# Designing a nanobody against sporulation protein YqfC

Target, YqfC from Bacillota: MRKTKREKLAELFEMPKEVVLDTPKVTIYNNNQLCIENHGGIIEYTDEHISLKTIEKTISINGKNLELRVITDIDVQIEGEISKIEWGN

Starting nanobody, numbered sequentially rather than by an antibody scheme: QVKLEESGGGSVQTGGSLRLTCAASGRTSSITATGWFRQAPGKEREFVSGILGNGDGTGYADSVKGRFTISRDNAKNTVDLQMNSLKPEDTAIYYCAATTSPRIRMRPDGFDYWGQGTQVTVSS

Every structure and binding outcome described here was computed, not measured.

## 1. T58W

When T58W was put into the binder, predicted affinity fell. T58, in CDR2, had made backbone hydrogen bonds with target strand residues I43 and Y45. The mutant could not be placed reliably, perhaps because the bulky indole disturbed that pairing.

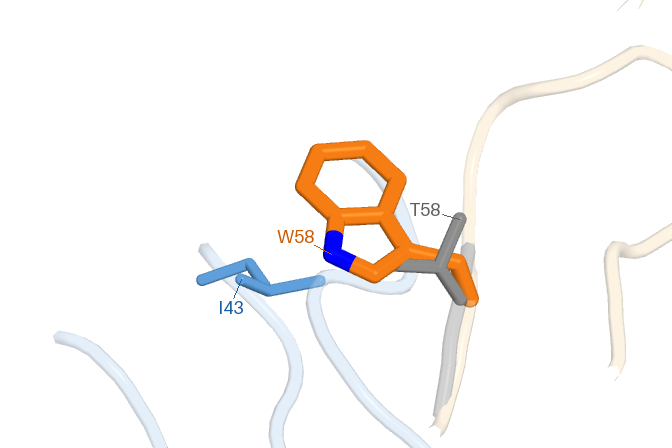
T58W beside target I43, with the old side chain gray, the new one orange and target residues blue. These views use one predicted model apiece and draw its polar contacts as dashes; a bond that most other predictions lack is treated as absent in the text.

## 2. R105W

Introducing R105W into the incumbent weakened modelled binding. R105, in CDR3, had packed against target E67. Tryptophan gave no dependable pose, suggesting that a rigid, neutral ring suited this acidic neighbor poorly.

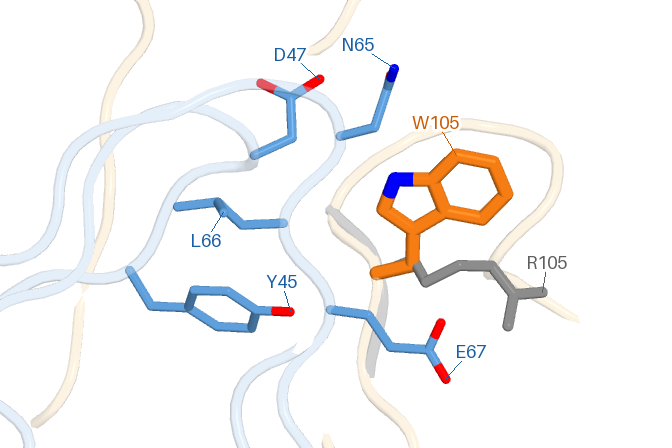
R105W laid onto the earlier pose, near target Y45, D47 and E67.

## 3. R107V

According to the model, R107V decreased binding. Both arginine and valine at this CDR3 position packed against target D47, so the contacts did not explain the loss. Giving up positive charge beside an aspartate may have contributed.

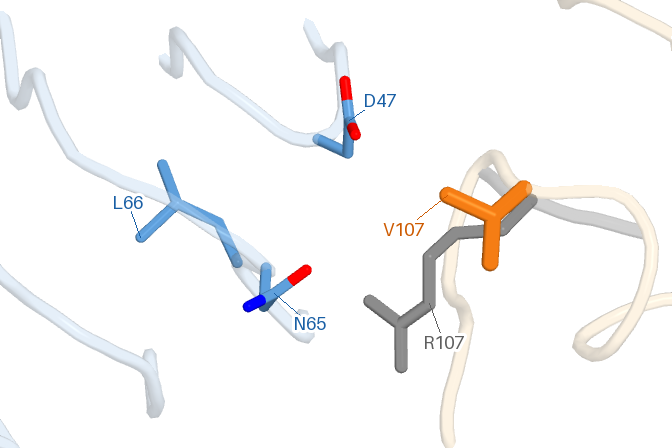
R107V with target D47, N65 and L66.

## 4. T58V

After T58V, predicted affinity was about level with the incumbent's. Valine kept the backbone bonds to target I43 and Y45, while binder D62 came near the like-charged target E48. Since valine resembles threonine in shape, the hydroxyl appeared dispensable. The incumbent was retained.

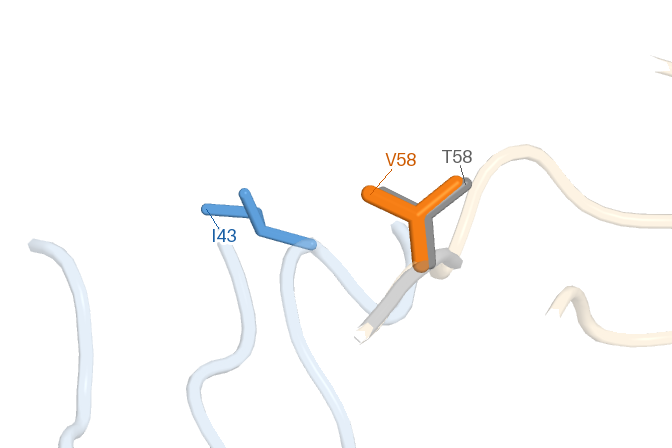
T58V beside target I43.

## 5. T58P

Once the binder took on T58P, its predicted engagement with the target was enhanced. Proline, which has no backbone NH, kept the bond to target Y45 but lost the one to I43. Binder L52 also stopped packing on target Y45, binder P102 lost its backbone bond to target V70, and binder D62 approached target E48.

These changes did not account for the gain, though proline may have stiffened CDR2 in a useful shape. This mutant became the incumbent.

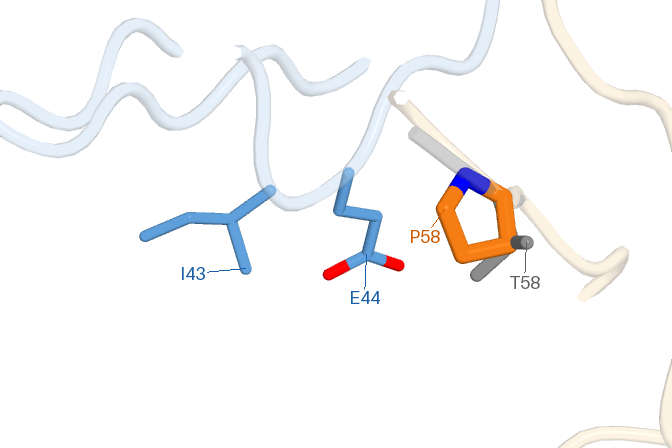
T58P with target I43 and E44.

## 6. G59I

With G59I in the binder, predicted affinity fell sharply. G59, in CDR2, had only grazed target E44, Y45 and T46, yet isoleucine left the model without a credible complex. There was probably little room for a branched side chain so near the strand.

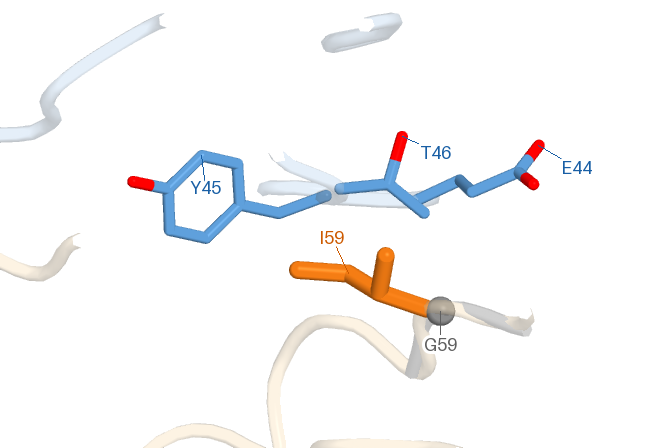
G59I superimposed on the earlier pose, beside target E44, Y45 and T46.

## 7. R107Y

When R107Y was introduced into the incumbent, computed binding was greatly weakened. Arginine had lightly touched target D47, N65 and L66, whereas tyrosine merely brushed E67. Binder L52 regained its packing on target Y45, to no avail. As with valine, the loss of positive charge near acidic residues was a plausible cause.

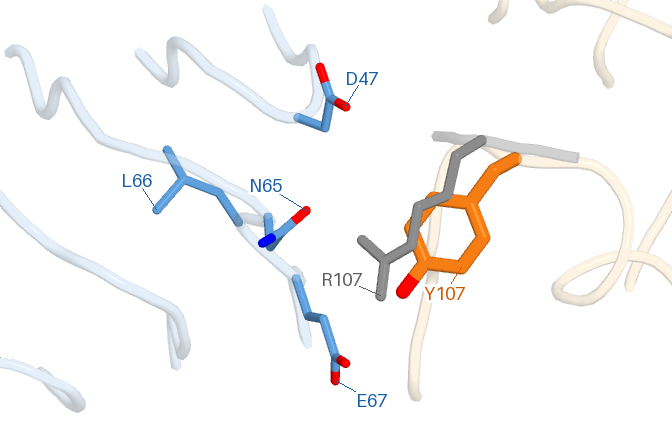
R107Y among target D47, N65, L66 and E67.

## 8. I104T

The model indicated that I104T increased binding. I104, in CDR3, had packed on target Y45 and used its backbone to hydrogen-bond with Y45 and the backbone of L68. Threonine kept those backbone bonds and added side-chain hydrogen bonds to Y45 and the L68 backbone. Its small, branched side chain apparently put a hydroxyl where the target had polar partners available.

Elsewhere, binder L52 packed on target Y45 again, binder R107 packed on target N65, and binder D62 was no longer close to target E48. The mutation was carried forward with T58P.

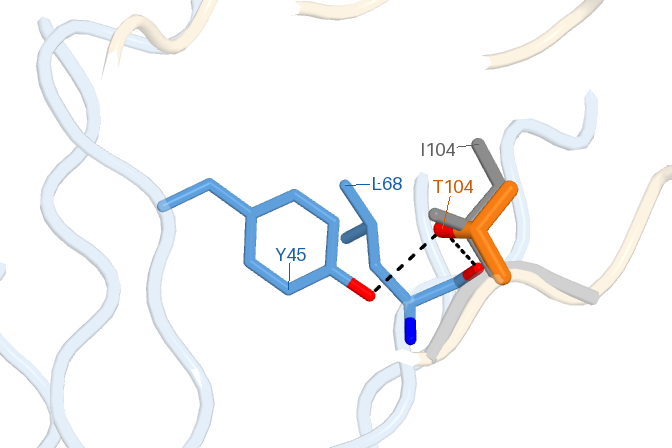
I104T with target Y45 and L68.

## 9. M106L

After M106L, the binder showed a large predicted loss in affinity relative to the incumbent. M106, in CDR3, had packed on target Y45 and T46, but no trustworthy pose emerged with leucine. Both residues are hydrophobic, so the fit may have depended on methionine's unbranched, flexible shape.

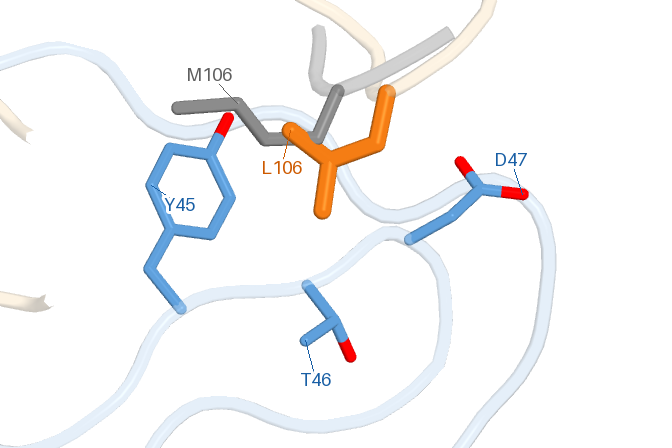
M106L overlaid on the earlier pose, near target Y45, T46 and D47.

## 10. G57V

With G57V, the binder's expected engagement was severely impaired. G57, in CDR2, had made a backbone hydrogen bond with target I42, which valine exchanged for packing on I42 and E44. Binder F47 gained packing on target T46, but binder L52 lost it on target I42 and L68, and binder T104 lost its side-chain bond to target Y45. The added bulk seemed to shift the interface at a cost the new packing could not repay.

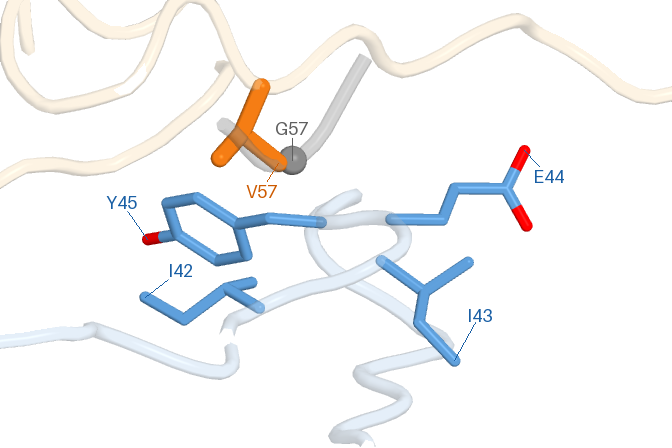
G57V alongside target I42, I43, E44 and Y45.

## 11. R105Y

Putting R105Y into the binder lowered predicted affinity steeply. In this incumbent, R105 both packed on target E67 and formed a salt bridge with it. Tyrosine yielded no reliable placement, suggesting that a hydroxyl-bearing ring could not stand in for a flexible, charged chain.

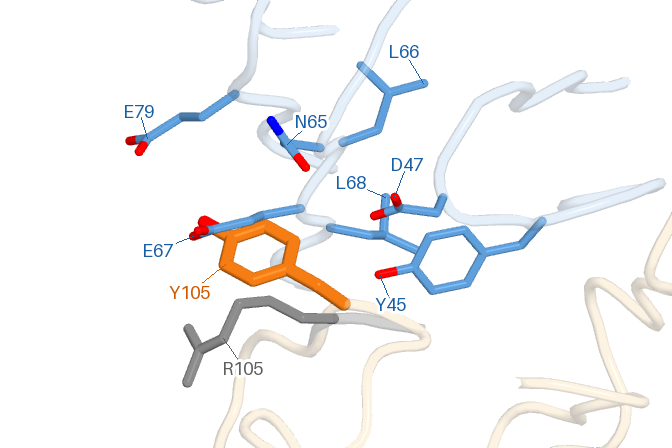
R105Y laid onto the earlier pose, with target residues including Y45, E67 and E79.

## 12. R105F

When R105F entered the incumbent, modelled binding was much weakened. Phenylalanine could not reproduce arginine's salt bridge to target E67, and the pose was again uncertain. The agreement with tryptophan and tyrosine pointed to a general intolerance of aromatic rings here.

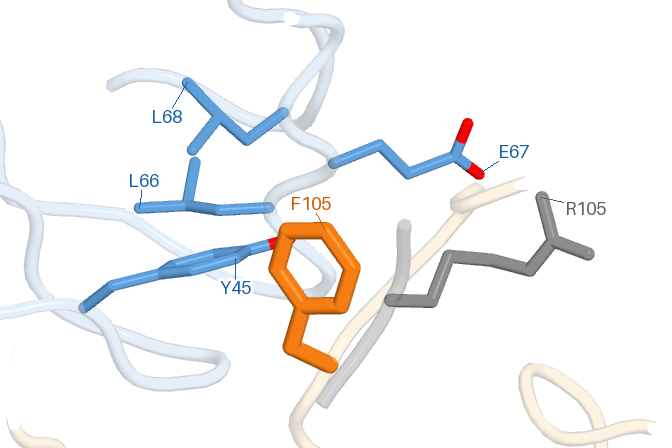
R105F superimposed on the earlier pose, near target Y45, L66, E67 and L68.

## 13. G59Y

According to the model, G59Y greatly decreased binding. Glycine had skimmed target E44, Y45 and T46, and with tyrosine no convincing complex was found. Together with isoleucine, this suggested a need for glycine's small size or backbone freedom, although no small replacement was tested.

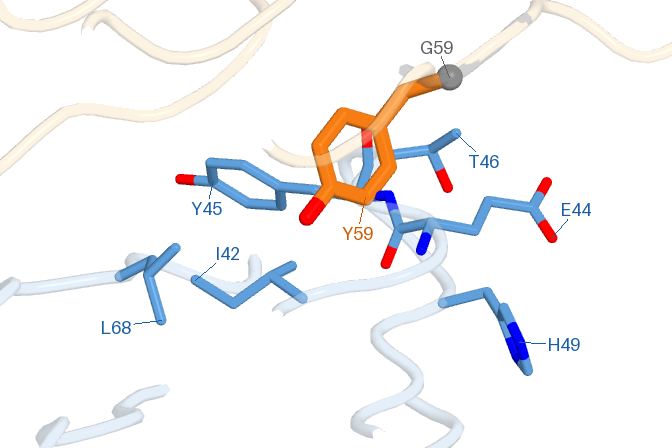
G59Y overlaid on the earlier pose, with target residues including E44, Y45 and T46.

## 14. P58Y

After P58Y, predicted affinity lay far below the incumbent's. In this comparison proline sat lightly against target I43, E44 and Y45, while tyrosine made a backbone bond with Y45, so the contacts offered no explanation. Across the variants, the position seemed to accept compact residues (threonine, valine, proline) and reject large aromatics.

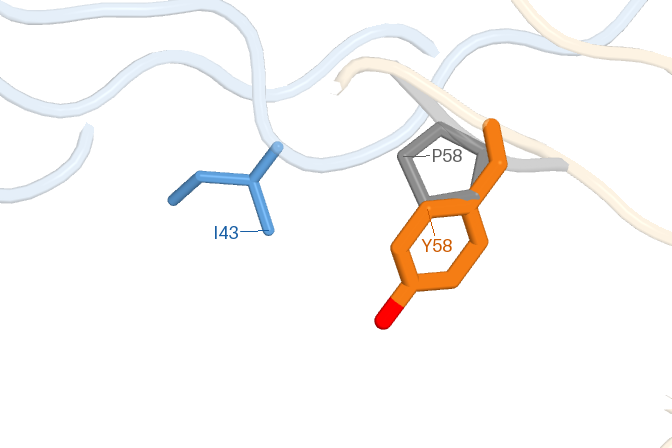
P58Y beside target I43.

## 15. D56Q

When the binder took on D56Q, its predicted engagement was enhanced. D56, in CDR2, had packed on target I42. Glutamine kept that contact, extended the packing to G41 and hydrogen-bonded to the I42 backbone, although binder L52 lost its packing on target L68.

Glutamine is longer than aspartate, is neutral and can donate hydrogen bonds, which probably suited this target loop. The mutant became the incumbent.

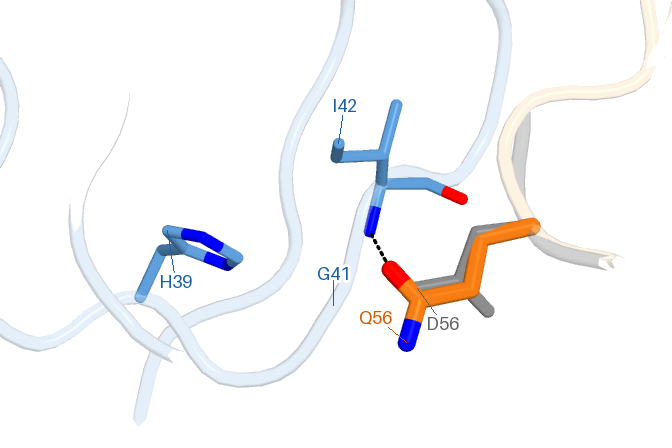
D56Q with target H39, G41 and I42.

## 16. R105K

Putting R105K into the binder left predicted affinity about the same. Lysine still packed on target E67, but without arginine's salt bridge. Set against the aromatic mutants, this implied that a long, flexible, positive side chain mattered more than that particular bridge. The incumbent kept its arginine.

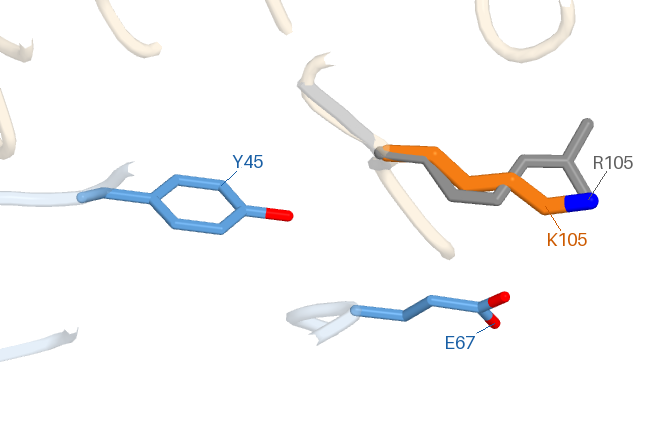
R105K near target Y45 and E67.

## The final design

The best design combined D56Q, T58P and I104T. It was predicted to bind far better than the starting nanobody, with a confidently modelled interface.

Final sequence: QVKLEESGGGSVQTGGSLRLTCAASGRTSSITATGWFRQAPGKEREFVSGILGNGQGPGYADSVKGRFTISRDNAKNTVDLQMNSLKPEDTAIYYCAATTSPRTRMRPDGFDYWGQGTQVTVSS

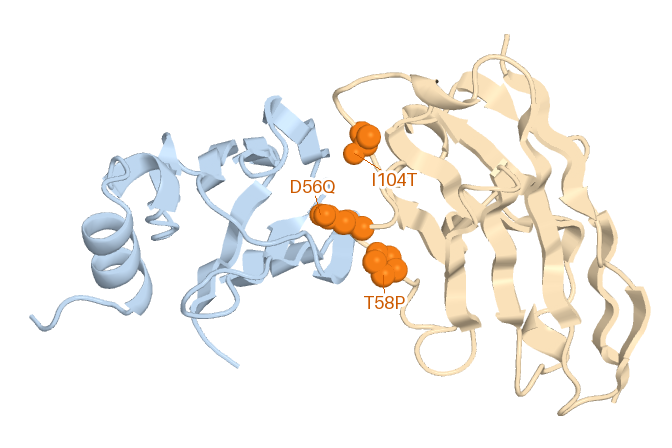
The final complex, with the target pale blue, the binder pale orange and the changed side chains as orange spheres.

## What the target wants from a binder

The predictions favored a CDR2 lying close along target G41 to Y45, with backbone hydrogen bonds from binder G57 to target I42 and from binder P58 to target Y45. They preferred glutamine to aspartate at binder position 56, glycine at 57 and 59, and a compact residue at 58, where proline did best. Binder L52 packed on target I42 and Y45, and framework K65 formed a salt bridge with target E44, though neither was varied.

In CDR3, the predictions favored threonine at 104, hydrogen-bonding to target Y45 and L68, and methionine at 106, packing on target Y45 and T46. Positive side chains suited the acidic surface nearby. In the final model, binder R103, R105 and R107 all formed salt bridges with target E67, while R103 also reached target E79 and R107 contacted target D47 and N65. Lysine served about as well at 105, and R103 was not varied.

The predictions argued against added bulk at binder positions 57 and 59, aromatic rings at 58, 105 and 107, leucine at 106 and valine at 107. Overall, they favored close backbone pairing, well-placed polar groups and retained positive charge over larger hydrophobic side chains.